Designing a minibinder against SsrA-binding protein

The surface this binder covers on SsrA-binding protein from Lactobacillus johnsonii runs across several strands, their adjoining loops and a helix, mixing hydrophobic side chains with basic ones. None of these binders has been made or assayed, so structures and binding effects alike are computed.

Target sequence: MKQKADNLIAQNKKASHDYFIKETLEAGIALTGTEIKSIRARRINLRDGYVQIINGSAFLENVHISEYKEGNRYNHDPLRSRRLLLHKREIARLAGIQAQQGMAIIPLKVYLKHGFAKVLIGVGQGKKQYDKRQTIKKRDQDREIHRKYGI

Starting binder: MSERAREVIEEMEGYYKEMKEKNPNPNEEEKELMALFKETLEVLKSGDITEKKLKKLLKKLSKFHEQNDDADIELQKLIMFVGDQLEEMEEQ

Structure prediction before any mutation:
């Protein structure tokens, strides 16, 4: 048994290439019904995904879940921001890690447990030497967060 | 049952009561959601929680979520909590 009764849906192979994974944490993902159907069809891509903590909430970003093709008009935006379901203590801890230079929070795996989608997220230190945050000012980032999330 | 689990149950009870207060004339979908919350909370508080009961609840909750295409965050938190309790029992 490669999974402990869990059904592995997607794995982020890029993450182990780009990061030293220091620890992992399991989270739920707030999904629409069409997204759950697409995930069961394994139509999800974690490659460019990351996690952000914004004003006490955790969000899964840049994860592509394809539209569910049944002619349904109630489909989802494939790249929408999705809230992660985590305990308050875990969110606070991840927020502290997010503030550390060179640290990122990345989706590693998505799997099903009892029909509900879970994501294994990793706390990783980037392997490549660079510092892109020097090109982004704090004020510009705060303005963009407010515009995008209304927080 | 852990102190953390009790806190989650109390939060969900609060949400359930608020849901009933804010919507005194629910449509059929909303009635079903309220009934699912009520049933789930009754089981979680009963002191007689079994894997069989939790599996049954998970099936009902997950089916409702998928069929109604509803992104209600509180329903999904409840589903995750029930699933976590079931997983804990299976590890015993």
């Amino acid at each position: 048994m490669k999974q402990k009764a869990d059904n592995l849906i997607a794995q982020n192979k890029k993450a182990s290439h780009d990061y030293f994974i220091k620890e992992t944490l399991e989270a739920g993902i707030a999904l629409t019904g069409t997204e759950i159907k697409s995930i069961r069809a394994r139509r999800i891509n974690l490659r460019d995904g990351y996690v952000q903590i914004i004003n006490g909430s955790a969000f899964l970003e840049n994860v592509h879940i394809s539209e569910y093709k049944e002619g349904n008009r109630y489909n989802h935006d494939p790249l929408r921001s999705r809230r992660l379901l985590l305990h308050k203590r875990e969110i606070a801890r991840l927020a502290g890690i997010q503030a550390q230079q060179g640290m990122a929070i990345i989706p590693l795996k998505v799997y099903l447990k009892h029909g509900f989608a879970k994501v294994l997220i990793g706390v990783g230190q980037g392997k490549k030497q660079y510092d892109k945050r020097q090109t982004i000012k704090k004020r510009d980032q705060d303005r963009e967060i407010h515009r995008k999330y209304g927080i | 049952m852990s102190e953390r689990a009790r806190e989650v149950i109390e939060e969900m009870e609060g949400y359930y009561k608020e849901m009933k207060e804010k919507n005194p004339n629910p449509n059929e979908e909303e009635k079903e959601l309220m009934a699912l919350f009520k049933e789930t909370l009754e089981v979680l508080k009963s002191g007689d929680i079994t894997e069989k009961k939790l599996k049954k609840l998970l099936k009902k909750l997950s089916k409702f979520h998928e069929q109604n295409d509803d992104a209600d965050i509180e329903l999904q938190k409840l589903i995750m909590f029930v699933g976590d309790q079931l997983e804990e029992m299976e590890e015993q």

The 92-residue binder meets the target mainly through helices 3 and 4 and the loop between them. Each candidate adds binder mutations to the template, the best design so far.

1. Introduced into the template, I73Q and M80R produce a predicted loss in binding. In helix 4, Met80 packs against the target's Leu85, Phe116 and Lys118; arginine hydrogen-bonds to target backbone but leaves the latter two. Gln73 hydrogen-bonds to the target's Arg83 while giving up isoleucine's contact with Leu85. The new polar bonds apparently do not repay the lost packing.

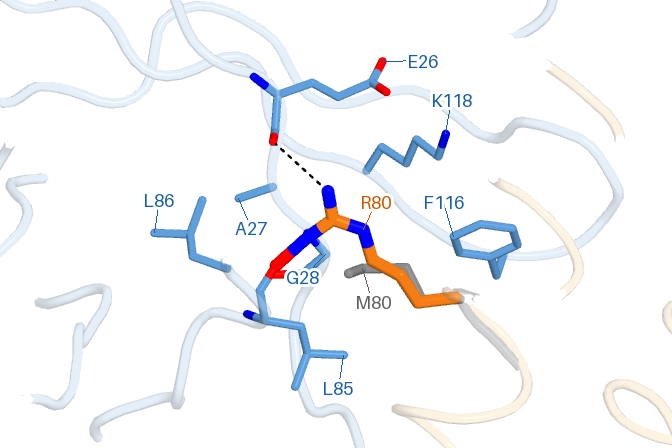
M80R near the target's Glu26, Leu85, Phe116 and Lys118, with the old side chain gray, the new one orange and target residues blue. In every panel, a dashed line is a polar contact in that particular model; the discussion ignores those that don't recur across predictions.

2. Once R4E and E66P are in the sequence, affinity is expected to be lower. Position 4, in helix 1, trades the target's His87 for a salt bridge with its Arg89. Proline, a poor fit for helix 3, removes Glu66's contacts with target Ile36 and Arg40. The pose shifts, and the binder's His65 loses its hold.

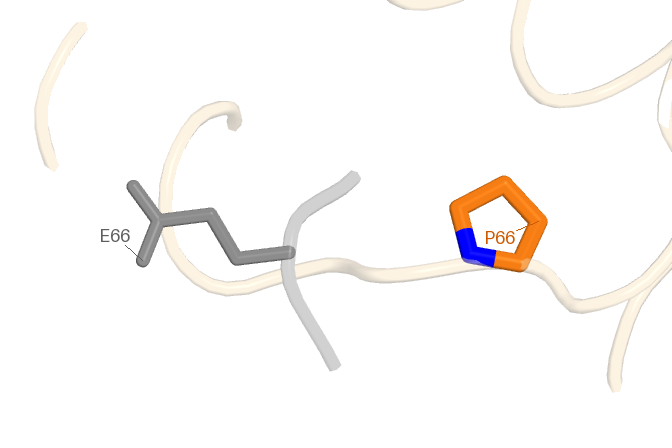
E66P, with the old binder laid onto the new pose.

3. H65T with L86Q likely makes a much looser binder than the template. No reliable pose emerges. His65 in helix 3 had hydrogen-bonded to the target's Leu31 backbone and rested on Thr32 and Ile36, while Leu86 in helix 4 lay against target His114. Threonine may be too short, or glutamine too polar.

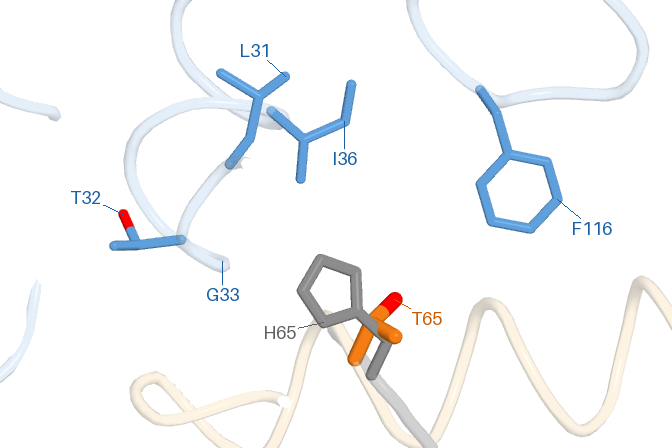
H65T beside the target's Leu31, Thr32 and Ile36.

4. It seems from the prediction that R4Y and M80Y favor binding, and this candidate becomes the template. Tyr4 lies against the target's His87, as arginine did. Tyr80 keeps methionine's packing partners, adds target Gly28, and hydrogen-bonds to the backbone of Ile29 and Ala117. A flat ring with a polar tip plausibly suits these strands, though the two mutations share the credit.

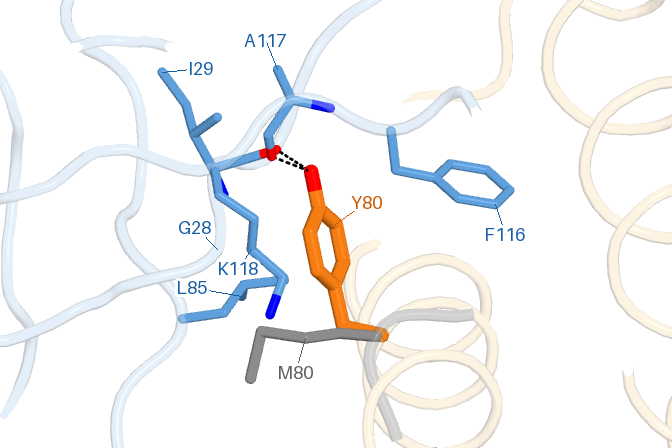
M80Y among the target's Gly28, Ile29, Leu85, Phe116, Ala117 and Lys118.

5. Introducing E66N and K77I produces a large predicted loss in binding, with no dependable pose. Neutral asparagine cannot reproduce Glu66's salt bridge to the target's Arg40, whereas Lys77 in helix 4 only grazed target Leu85. The salt bridge is the more obvious suspect.

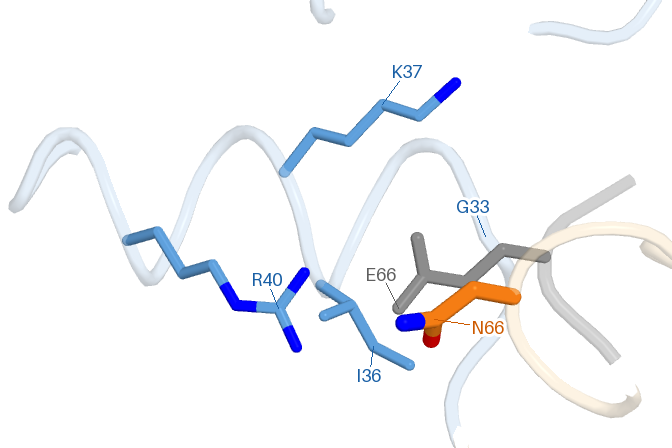
E66N near the target's Ile36, Lys37 and Arg40.

6. With D84V in place, predicted affinity is higher, and the mutation is carried forward. Asp84 in helix 4 formed a salt bridge with the target's Lys118 but also sat near its Glu26. Valine makes no lasting target contact, so relief of that repulsion may outweigh the lost bridge. The binder's Tyr80 also picks up target Ala27.

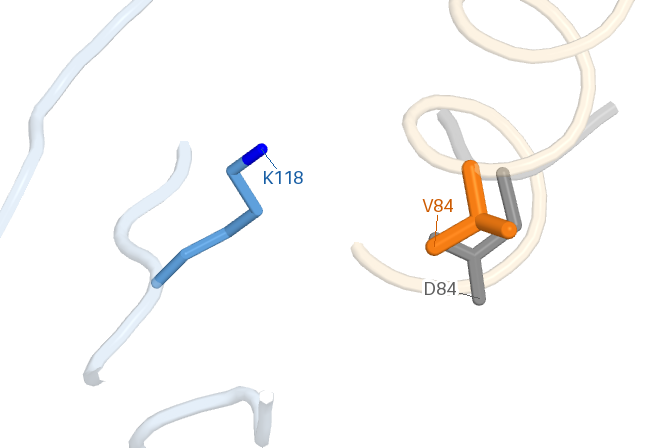
D84V near the target's Lys118.

7. D70S with I73L likely makes a tighter binder, and both join the template. In the loop, Ser70 brushes the target's Leu31, where aspartate had no stable contact. Leu73 packs against target Arg83 just as isoleucine did, and the binder's Asp69 gains a hydrogen bond to the target's Gly33 backbone. These small changes do not clearly explain the gain.

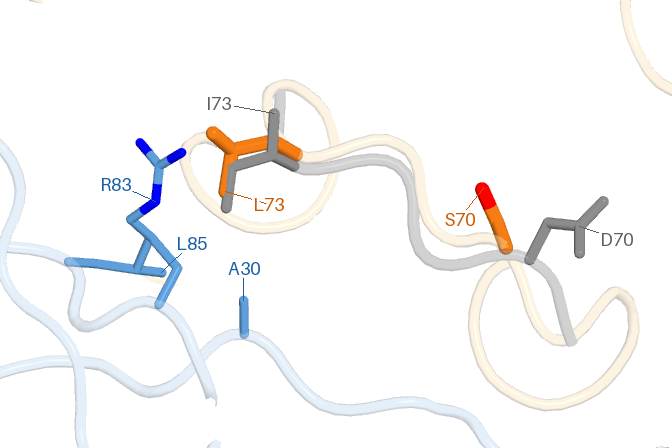
I73L and D70S, with the target's Ala30, Arg83 and Leu85.

8. E7D, S70K and Q76N appear in the model to favor binding, and all three are kept. Position 7 in helix 1 loses a glancing contact with target His87, and Lys70 only skims target Leu31 and Thr32. In helix 4, the shorter Asn76 preserves glutamine's packing on target Ala30 and its hydrogen bond to the Leu31 backbone. The neighborhood may seat better: binder His65 now packs against target Leu31 and Ile36, and binder Asn68 replaces Asp69 as the partner of target Gly33.

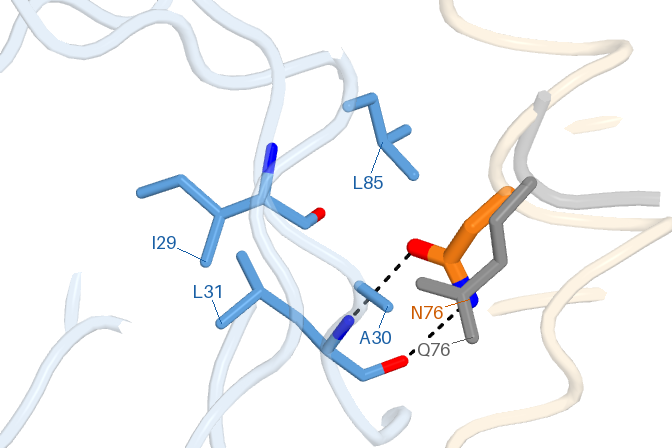
Q76N beside the target's Ala30 and Leu31.

9. Placed in the template, K55Q produces no net change in predicted binding and is not retained. Lys55 in helix 3 hardly reaches the target's His114, and glutamine makes no persistent contact, as befits a peripheral position.

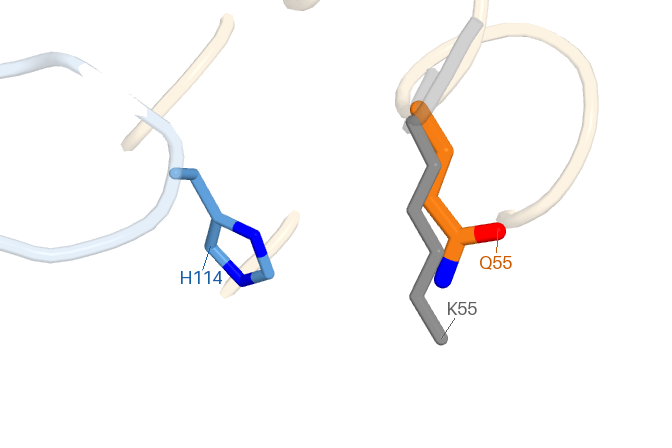
K55Q near the target's His114.

10. Once L86Q and E87F are present, affinity is expected to be much lower, and the pose is uncertain. Leu86 had covered the target's His114, while Glu87 lay against target Phe116 and paired with Lys118. Phenylalanine cannot make that salt bridge, but L86Q also featured in candidate 3, so either could be responsible.

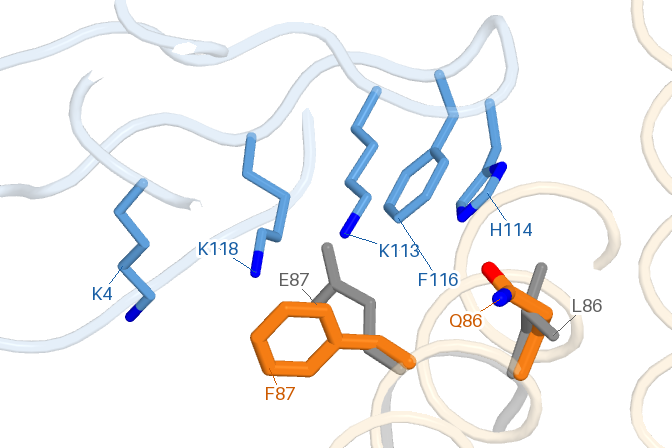
E87F and L86Q laid onto the earlier pose, near the target's Lys113, His114, Phe116 and Lys118.

11. A71N with N76A likely makes the binder looser. Loop position 71 moves from the target's Leu31 to its Thr32. Ala76 still touches target Ala30, but a methyl group cannot hydrogen-bond to the Leu31 backbone, and the binder's His65 stops packing on Leu31 too. A weaker grip on this target loop is the probable cause.

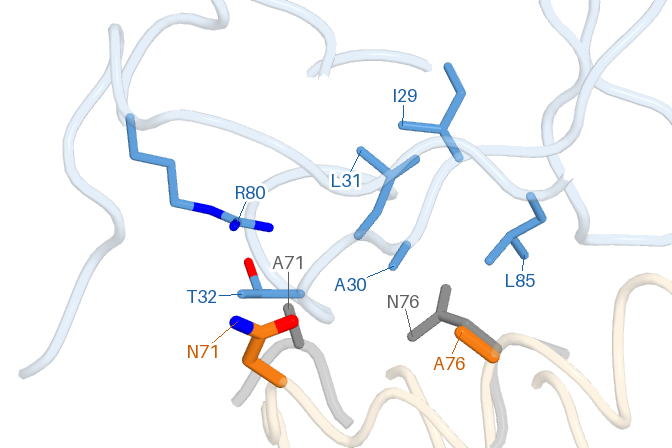
A71N and N76A around the target's Ala30, Leu31 and Thr32.

12. It seems that S62T and E87Y are strongly unfavorable to modelled binding; no convincing pose is found. Ser62 in helix 3 had hydrogen-bonded to the target's Gly115 backbone, where an extra methyl might crowd. Tyrosine, like phenylalanine before it, removes the charge with which Glu87 meets target Lys118.

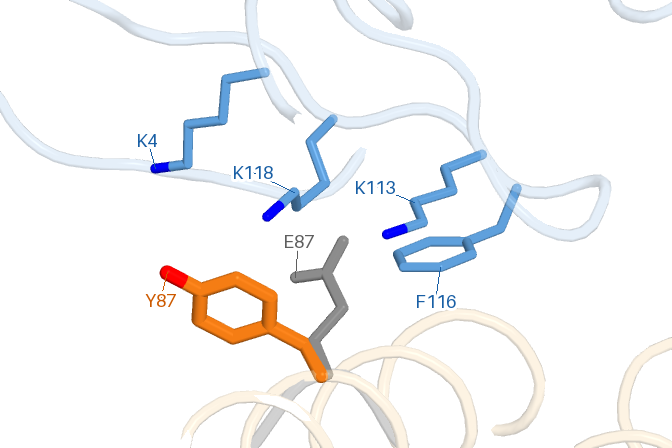
E87Y laid onto the earlier pose, near the target's Lys113, Phe116 and Lys118.

13. Introduced together, L58T, A71L and N76I produce a predicted loss in binding. In helix 3, Thr58 keeps the target's His114 but loses leucine's contact with Phe116. Leu71 spreads beyond target Leu31 onto Ala30, Thr32 and Arg80, yet Ile76 forfeits the bond to the Leu31 backbone, and binder His65 and Asn68 lose contacts. The added bulk apparently cannot compensate.

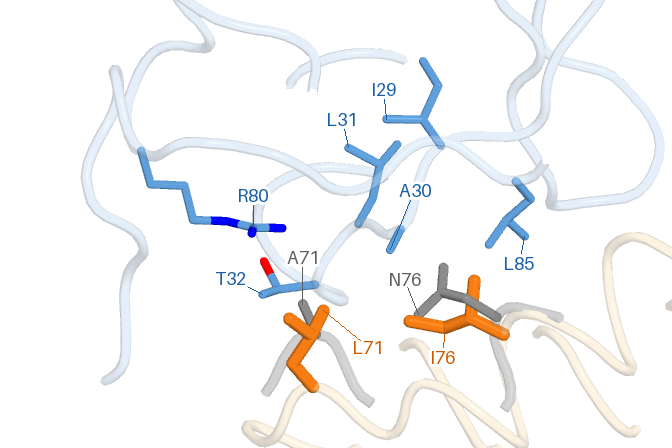
A71L and N76I around the target's Ala30, Leu31, Thr32 and Arg80.

14. With L58I and N68V in the sequence, predicted affinity is essentially unchanged, and the template stays. Ile58 retains target His114 but not Phe116, while binder Ser62 gains a bond to the His114 backbone. Val68 keeps the loop's hydrogen bond to target Gly33, which runs between backbones and needs no particular side chain.

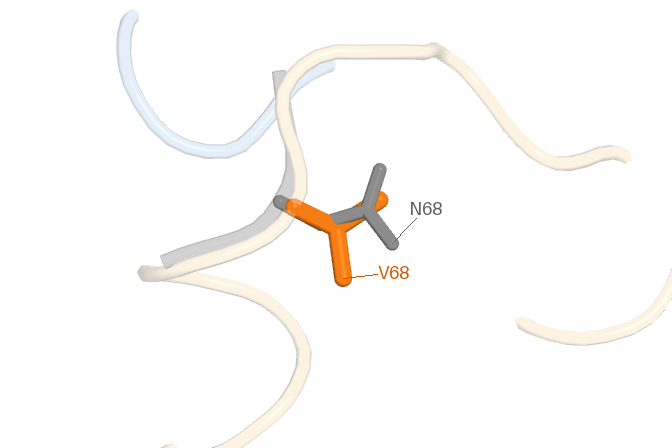
N68V, with no target residue close enough to draw.

15. L58I, L73V and E87D likely make a looser binder than the template. Ile58 again loses the target's Phe116, and the smaller Val73 still meets target Arg83. Asp87 pairs with target Lys113 as well as Lys118 but no longer touches Phe116. Since L58I was tolerated in candidate 14, shortening position 73 or 87 is the likelier cause.

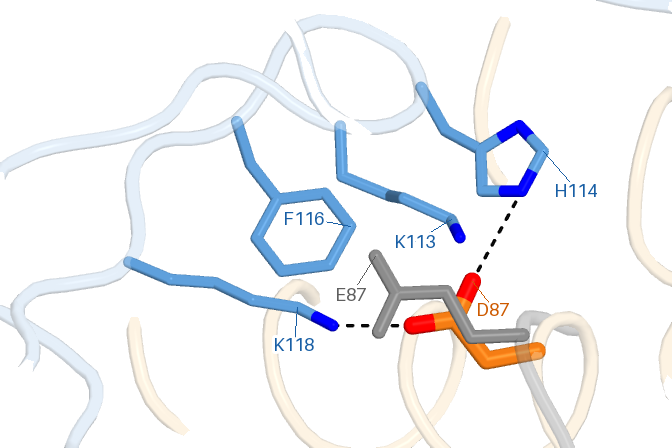
E87D among the target's Lys113, His114, Phe116 and Lys118.

The best design overall is candidate 8, which differs from the start by R4Y, E7D, D70K, I73L, Q76N, M80Y and D84V. It is predicted to bind far better, with a confidently modelled interface.

Final binder: MSEYARDVIEEMEGYYKEMKEKNPNPNEEEKELMALFKETLEVLKSGDITEKKLKKLLKKLSKFHEQNDKADLELNKLIYFVGVQLEEMEEQ

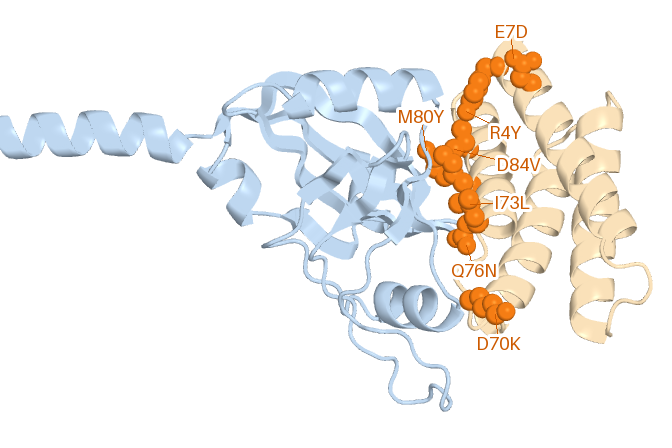
The final complex, target pale blue and binder pale orange, with side chains that differ from the start as orange spheres.

For this target, the predictions favor a binder with tyrosine at 80, lying across the target's strands, and hydrophobic packing from Leu73 on target Arg83 and from Leu58 and Leu86 on target His114. They favor binder His65 and an amide at 76 to engage the target's Leu31 backbone, with Ser62 meeting target Gly115. Glutamates at 66 and 87 suit the target's Arg40 and Lys118, whereas valine is preferred to aspartate at 84, near target Glu26. Binder positions 55 and 68 appear tolerant. The changes to avoid are arginine at 80, glutamine at 86, aromatics at 87, nonpolar residues at 76 and loss of the acid at 66, though each was seen only alongside other mutations.